# Designing a Two-Helix Minibinder Against an Rrf2 Family Regulator

The target was a bacterial transcriptional regulator of the Rrf2 family, a group of DNA-binding proteins. The chosen surface posed a mixed chemical problem: a few nonpolar residues sat among arginines, glutamates and uncharged polar side chains. A binder had to cover the greasy part without stranding the polar groups around it.

Every structure and every verdict on binding below was computed: the verdicts came from interface scores on predicted models, not from measurements.

Target sequence: MNLSQKCQYAVRAVLELAKSYGQGPVAISEIATNQAIPQRFLENILNELRPTGLVQSRRGIQGGYLLAKDPSTITVGEIIRLVEGPLDPVKCVGNQNIECCPLKEKCSLIHLWNRAKAAVEEVYDSVTFKQLVDEERELERANVVDFSI

Starting minibinder, 82 residues: GGGGSEEERREREKDAKFRELAKESNPIWADMDRKVDELQAAAGTEEYKDPKKRAKAYKAIEKDMYKQAKKLIKKYDKVAAQ

This is the structural model for those sequences.
């Protein structure tokens, strides 16, 4: 399944905030630069995430954005659902899919689609932003040749 | 205690406005997704096999989306300032 550009920007923005969790707000220009996101769209995306209680903003020249919750409690799946909505492989799967499939009770594919949905949800819901931050730090360490003994 | 305070009611109104702006933005994001998909599909062609050419084309897509979104971005700023 392809995630939208908006969703990819949202996940990258939250990851950047997670990297600085507990260190104060991060300037929008720094998030945009570090994650290669057009700054004006980044502002819109982060403002859409503020009502969820996951992201907070601070006003002023030293202001910016910060995570409101510990990155170990925020899954990638949560961000994707906030931006994309339900992770349904087809429209007839998921919540209120009563009339979207012409075959309804006769559709042998419905169980396949539900299994695909569950598999995708398990992957994204098993990954926290703390895990992603820790993995980035390990990658950075693995790429550094240390000549100090 | 239950019930919302005036501050909680004001924040719920902002939340609703941001959700409506998100819906209004959907066609612009869909257009960007279409153009990015077309560029990615062209990556194996002679014209776009060069990574520098693809990066330039991607930047042009971002600029075009910004032009389409100017008025909408101002609406986001207005809600954020409430």
């Amino acid at each position: 399944m392809n995630l939208s550009q908006k969703c990819q920007y949202a996940v990258r923005a939250v990851l950047e905030l997670a990297k600085s969790y507990g260190q104060g707000p991060v300037a929008i220009s720094e998030i945009a630069t570090n994650q290669a996101i057009p700054q004006r769209f980044l502002e819109n995306i982060l403002n859409e995430l503020r009502p969820t209680g996951l992201v907070q903003s601070r006003r002023g020249i030293q202001g910016g954005y910060l995570l409101a919750k510990d990155p170990s409690t925020i899954t990638v799946g949560e961000i994707i659902r906030l931006v994309e909505g339900p992770l349904d492989p087809v429209k007839c799967v998921g919540n209120q899919n009563i009339e979207c499939c012409p075959l309804k009770e006769k559709c042998s594919l419905i169980h396949l689609w539900n299994r695909a949905k569950a598999a995708v949800e398990e992957v994204y819901d098993s990954v926290t932003f703390k895990q992603l931050v820790d993995e980035e730090r390990e990658l950075e360490r693995a790429n550094v040749v240390d000549f100090s003994i | 205690g239950g019930g919302g305070s005036e501050e909680e009611r004001r924040e719920r109104e902002k939340d609703a406005k941001f959700r409506e702006l998100a819906k209004e933005s959907n066609p612009i994001w869909a257009d960007m997704d279409r153009k990015v998909d077309e560029l990615q599909a062209a990556a194996g062609t002679e014209e776009y096999k060069d990574p520098k050419k693809r990066a330039k084309a991607y930047k042009a897509i971002e600029k075009d989306m910004y032009k389409q979104a100017k008025k909408l971005i101002k609406k986001y700023d207005k809600v954020a300032a409430q």

The nonpolar center of the site was the target's Tyr9, Phe41 and Ile45, with Pro38 and Pro51 further out. Around them lay the target's Gln5, Asn44 and Asn47, the positive Arg40, Arg50 and Arg59, and the negative Glu43 and Glu48. In the starting model, two binder helices covered this surface. Trp29 on the first helix packed on the center, Met65 and Ile73 on the second packed on Phe41, and the binder's Asp77 formed a salt bridge with Arg40. Each step below was compared with the best design so far.

## From Gln5 to Pro51 and Phe41

The first step combined Y58F + A80Y, both on the second helix. It was predicted to leave the stability of the complex about unchanged, so the starting design was kept. Tyr58 had hydrogen-bonded to the target's Gln5 and Tyr9; Phe58, without the hydroxyl, only packed on Gln5. Tyr80 packed on the target's Asn47, and its backbone hydrogen-bonded to Arg59. These gains and losses may have offset each other.

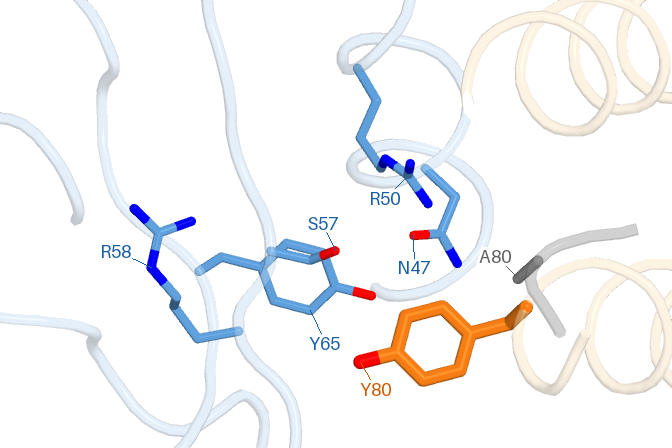
Close-up of A80Y, with the old side chain in gray, the new one in orange and target residues, including Asn47 and Arg50, in blue. Each close-up shows one of several predicted models, with close polar atoms joined by dashes; a bond that most other predictions lack is treated as absent in the text.

The next step joined F18Q + V36D on the first helix. It was predicted to destabilize the complex strongly, and was dropped. Phe18 had packed on the target's Asn47 and Val36 on its Gln5, but the variant's own contacts could not be modelled reliably. The pair gave up nonpolar surface at both positions, a plausible reason for the fall.

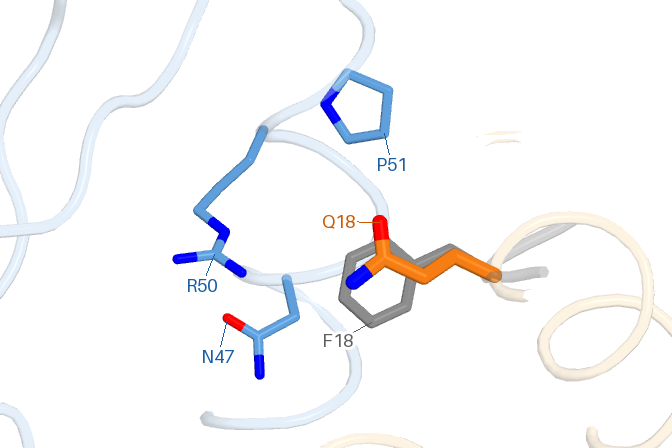
Close-up of F18Q, laid onto the earlier design's pose, with the target's Asn47, Arg50 and Pro51.

D15W + M65W placed a tryptophan on each helix. The pair was predicted to destabilize the complex, and the best design so far was unchanged. Asp15 had packed on the target's Pro51 and Met65 on its Phe41. With no dependable model of the new contacts, the result could not be assigned to either substitution.

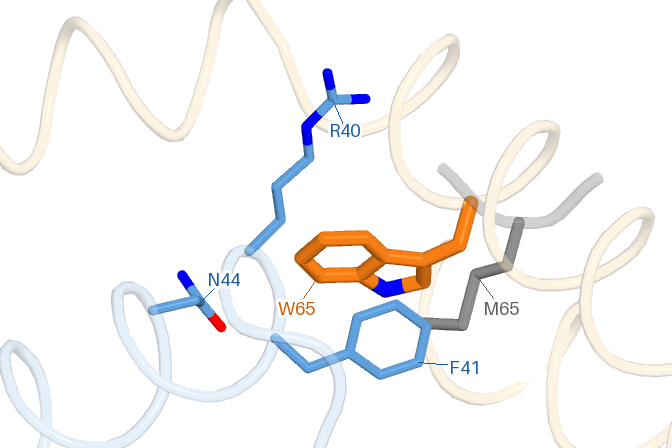
Close-up of M65W beside the target's Arg40, Phe41 and Asn44.

## Around Phe41 and along the Glu48 side

W29E + E62L changed one residue on each helix. A strong destabilization of the complex was predicted, and neither substitution was carried forward. Trp29 had packed on the target's Gln5, Lys6, Tyr9, Phe41 and Ile45, while Glu62 had packed on Pro38. The new contacts remained uncertain, but a charged glutamate was probably a poor replacement for a large aromatic ring among nonpolar neighbors.

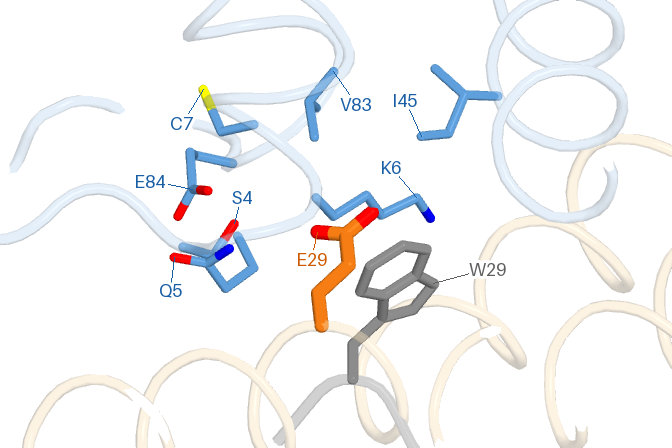
Close-up of W29E, laid onto the earlier design's pose, near the target's Gln5, Lys6 and Ile45.

D15M + S25N followed, both on the first helix. The pair was predicted to destabilize the complex, so the design stayed as it was. Asp15 had packed on the target's Pro51, and Ser25 had made only slight contact with Lys6 and Glu48. Methionine can also pack on a proline, so the known contacts did not explain the loss.

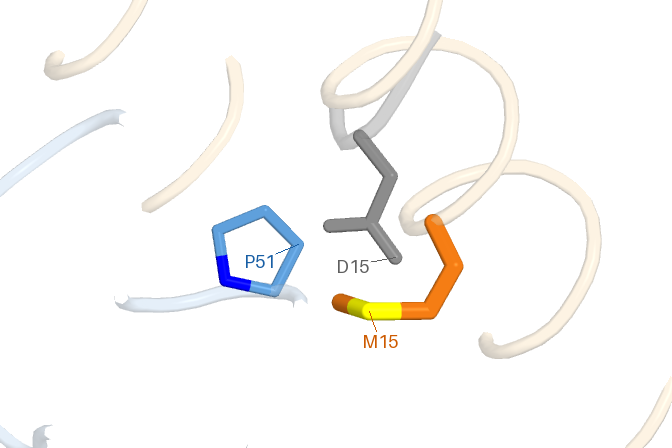
Close-up of D15M beside the target's Pro51.

I73M + A80V, on the second helix, was predicted to stabilize the complex and became the best design so far. Met73 packed on the target's Arg40 and Phe41, just as Ile73 had. At position 80, a slight contact with Asn47 and Arg59 gave way to a hydrogen bond from the binder's backbone to Arg59. Tyr80 had made that same bond without a net gain, so the contacts left the improvement largely unexplained.

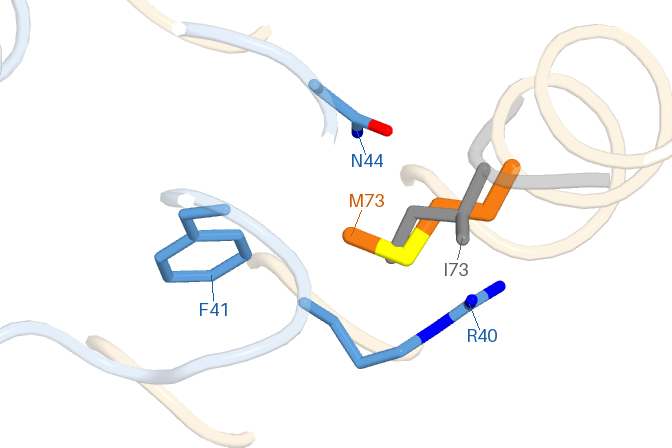
Close-up of I73M with the target's Arg40, Phe41 and Asn44.

## From Pro51 across to Ser4

F18S + R19M changed two neighbors on the first helix. The pair was predicted to destabilize the complex strongly and was not kept. Phe18 had packed on the target's Asn47 and Arg50, and Arg19 on its Pro51. The variant's contacts were not reliably predicted, though serine was probably too small to replace the surface of Phe18.

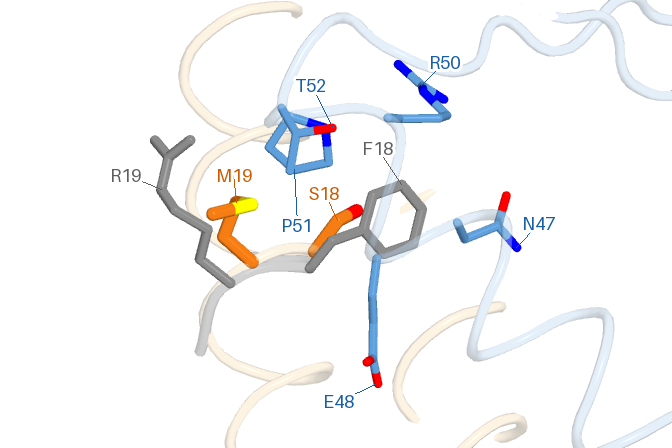
Close-up of F18S and R19M, laid onto the earlier design's pose, near the target's Asn47, Arg50 and Pro51.

S25L + Y66I touched both helices. This step, too, was predicted to destabilize the complex strongly, and the previous design stood. Ser25 had only grazed the target's Lys6 and Glu48, whereas Tyr66 had packed on Arg40 and Phe41. No firm model of the new contacts was available. Losing an aromatic ring at position 66 may have contributed, but the pair did not separate the two effects.

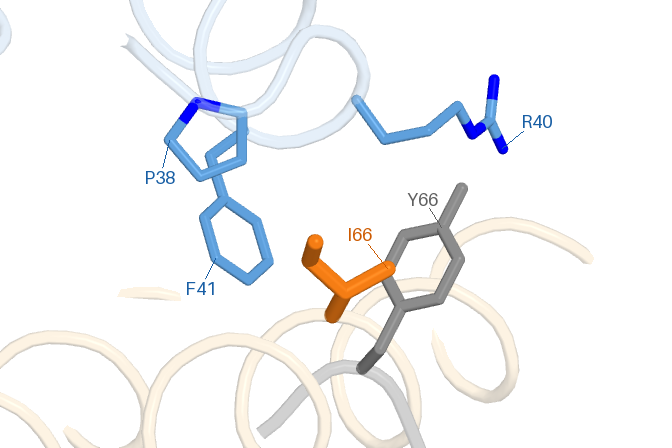
Close-up of Y66I, laid onto the earlier design's pose, with the target's Pro38, Arg40 and Phe41.

D15L + D33E altered two acidic residues on the first helix. Strong destabilization was predicted, and both were discarded. Asp15 now formed a salt bridge with the target's Arg50 as well as packing on Pro51; Asp33 packed on Ser4, and its side chain hydrogen-bonded to the backbone of Gln5. Leucine could not keep the charge pairing, a likely part of the loss. The effect of the longer acid at position 33 was not isolated.

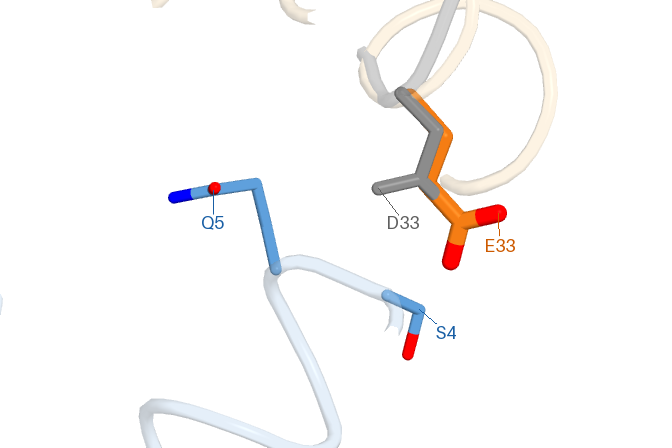
Close-up of D33E, laid onto the earlier design's pose, beside the target's Ser4 and Gln5.

## Gln5, Phe41 and the Arg59 end

V36H + M65W put a ring on each helix. The pair was predicted to stabilize the complex, and both substitutions were carried forward. His36 kept the packing on the target's Gln5 and added a hydrogen bond to it. Trp65 packed on Arg40, Phe41 and Asn44, where Met65 had reached only Phe41. Elsewhere, Ser25 gained a hydrogen bond to Glu48 and Trp29 one to Asn44, although Trp29 lost its packing on Gln5. The broader contact of Trp65 probably helped, but His36 arrived with it. M65W had earlier failed alongside D15W, so its partner and background mattered.

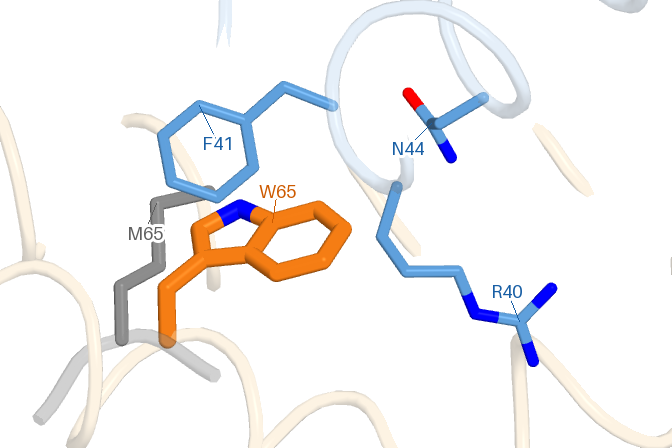
Close-up of M65W with the target's Arg40, Phe41 and Asn44.

Y76F + V80F changed two residues on the second helix. It was predicted to destabilize the complex strongly, leaving the best design so far in place. Phe76 still packed on the target's Asn47 and Glu48 but lost the hydrogen bond to Glu48. Phe80 packed on Arg50, while the salt bridges from the binder's Glu11 and Asp15 to that arginine disappeared. The lost polar pairings probably outweighed the added packing.

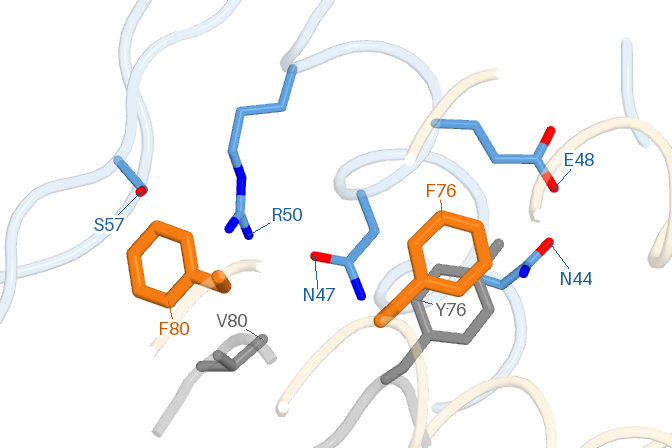
Close-up of Y76F and V80F near the target's Asn47, Glu48 and Arg50.

D15V + A81W came next. The combination was predicted to destabilize the complex and was set aside. Trp81 packed on the target's Arg59 and hydrogen-bonded to it through its backbone. Val15, however, lost the salt bridge to Arg50 and made only a slight contact with the target's Leu82. The binder also shifted, and Phe18 no longer packed on Asn47. Losing the negative charge at position 15 may have mattered, although the shift blurred the cause.

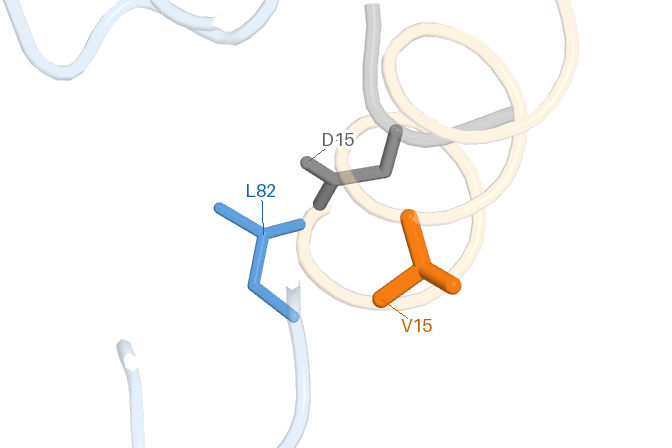
Close-up of D15V, with the old binder laid onto the new pose, near the target's Leu82.

M32F + K74A paired a first-helix change with one on the second. It was predicted to stabilize the complex and became the new best design so far. Phe32 packed on the target's Gln5 and Phe41, as Met32 had, and position 74 had no steady target contact before or after. The contact list did not account for the gain; an aromatic ring beside Phe41 was one possible reason.

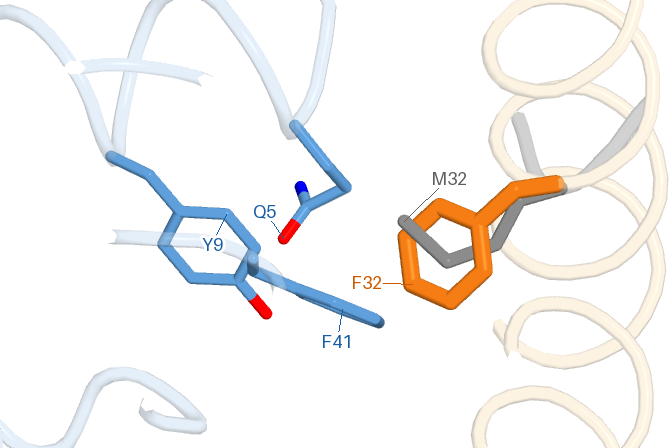
Close-up of M32F with the target's Gln5, Tyr9 and Phe41.

## The aromatic center and the arginine end

D15E + W29F made two conservative-looking changes on the first helix. The pair was predicted to destabilize the complex strongly and was rejected. Asp15 had packed on the target's Arg50 and Pro51 and formed a salt bridge with Arg50. Trp29 had packed on Lys6, Tyr9, Phe41 and Ile45 and hydrogen-bonded to Asn44. The new contacts were unclear, but phenylalanine is smaller and cannot make that hydrogen bond through its side chain.

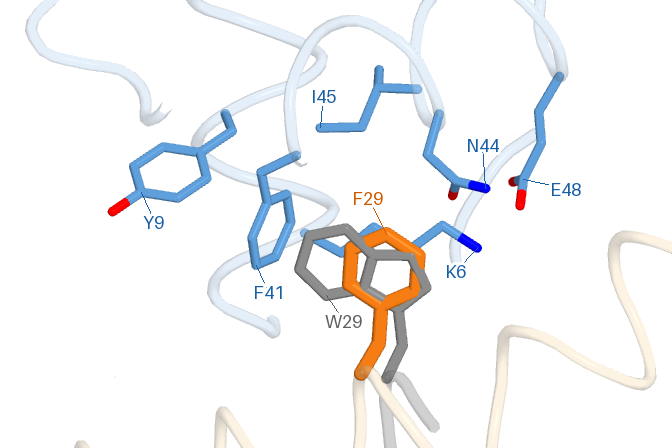
Close-up of W29F near the target's Tyr9, Phe41, Asn44 and Ile45.

R10Q + F32L, again on the first helix, was predicted to destabilize the complex strongly, so neither was retained. Arg10 had sat near the target's like-charged Arg59; Gln10 removed that repulsion but had no steady contact. Leu32 still packed on Gln5 and Phe41. The contacts did not explain so large a fall, though loss of the ring at position 32 may have played a part.

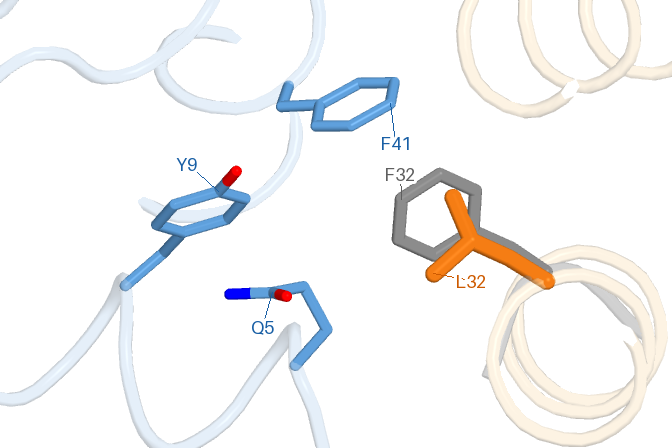
Close-up of F32L beside the target's Gln5, Tyr9 and Phe41.

F18H + S25L was predicted to destabilize the complex strongly, and the design was left alone. His18 packed only on the target's Asn47, losing Arg50 and Pro51. Leu25 gave up the hydrogen bond to Glu48 for a slight contact with Asn44. Trp29 also lost packing on Tyr9, and Trp65 on Arg40. The smaller, more polar ring at position 18 probably covered too little surface.

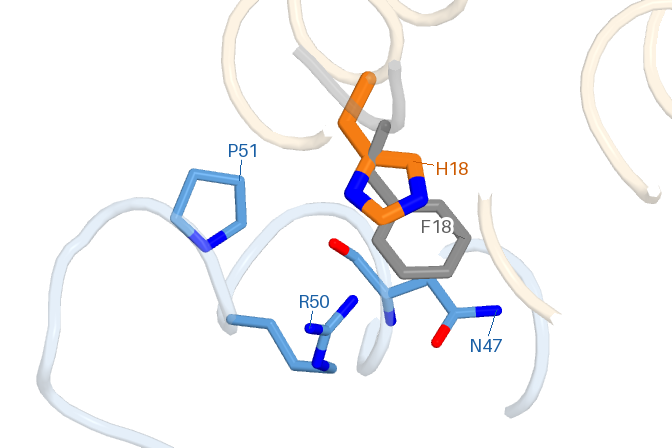
Close-up of F18H with the target's Asn47, Arg50 and Pro51.

E11L + E62L replaced an acid on each helix with leucine. Strong destabilization was predicted, and the pair was not adopted. Glu11 had formed salt bridges with the target's Arg50 and Arg59, while Glu62 had packed on Pro38 and Phe41. The variant's contacts could not be placed with confidence, but leucine could not have preserved the charge pairing of Glu11, a likely contributor.

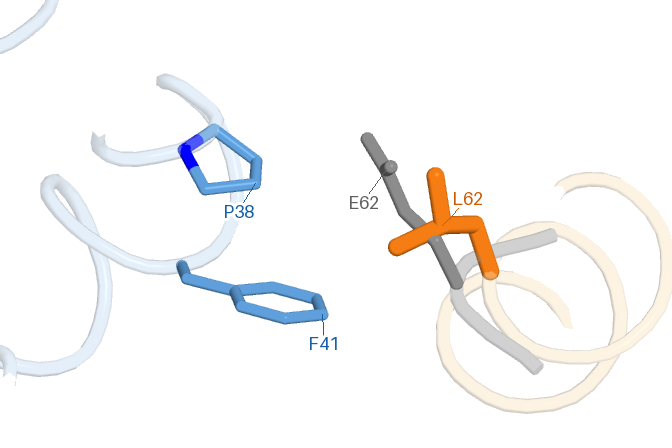
Close-up of E62L beside the target's Pro38 and Phe41.

F18R + Q82N was predicted to leave the complex about as stable as before, so the best design so far remained in place. Arg18 kept the packing on the target's Asn47, Arg50 and Pro51 and added a hydrogen bond to Asn47, but lay near the like-charged Arg50. Asn82 kept the backbone hydrogen bond to Arg59. Tyr76 lost its contacts with Glu48, which may have offset the gain at Asn47.

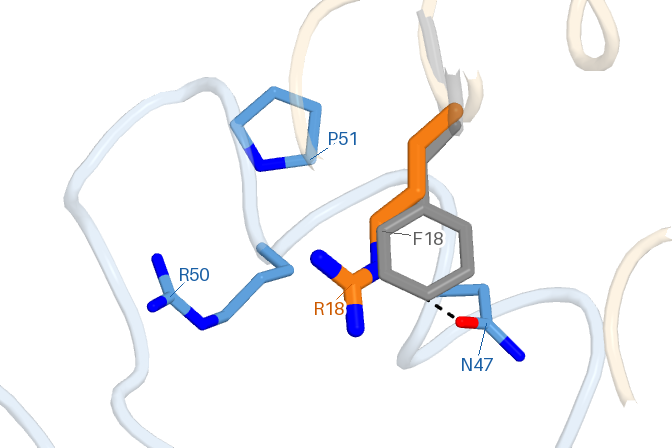
Close-up of F18R with the target's Asn47, Arg50 and Pro51.

## The resulting interface

The best design overall carried I73M + A80V + V36H + M65W + M32F + K74A. It was predicted to bind far more strongly than the starting minibinder, and its interface was modelled with confidence.

Final sequence: GGGGSEEERREREKDAKFRELAKESNPIWADFDRKHDELQAAAGTEEYKDPKKRAKAYKAIEKDWYKQAKKLMAKYDKVVAQ

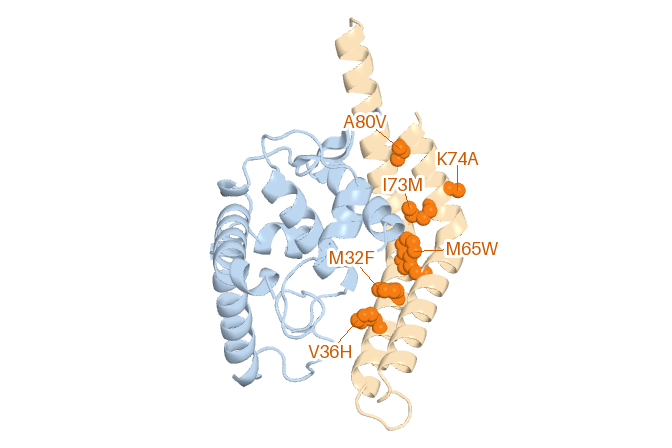
The whole final complex, with the target in pale blue, the binder in pale orange and the side chains that differ from the start as orange spheres.

## What this target wanted from a binder

The predictions favored a broad aromatic center against the target's Tyr9, Phe41 and Ile45. Trp29 was its main anchor, and both glutamate and phenylalanine there accompanied large losses. Phe32 and Trp65 were favored beside Phe41, though each arrived with a partner. Tyr66 was best kept, on the evidence of one paired substitution. Position 36 favored histidine, which could both pack on and hydrogen-bond to Gln5.

At the arginine end, the predictions favored acids. Glu11 and Asp15 paired with the target's Arg50, and Glu11 also with Arg59. All five replacements tried for Asp15 accompanied losses, even glutamate, but never alone. Position 18 needed a side chain large enough to cover Asn47, Arg50 and Pro51: phenylalanine did so, arginine came out about even, and glutamine, serine and histidine fell in their pairs.

Small polar details also deserved protection: Ser25 and Tyr76 toward Glu48, and Asp33 toward the backbone of Gln5. Leucine in place of Glu62 was best avoided, having accompanied large losses with two different partners. Position 80 tolerated tyrosine and favored valine, while phenylalanine fell alongside Y76F. Since every step changed two residues, these remained predicted preferences, and testing the substitutions singly would show which ones mattered.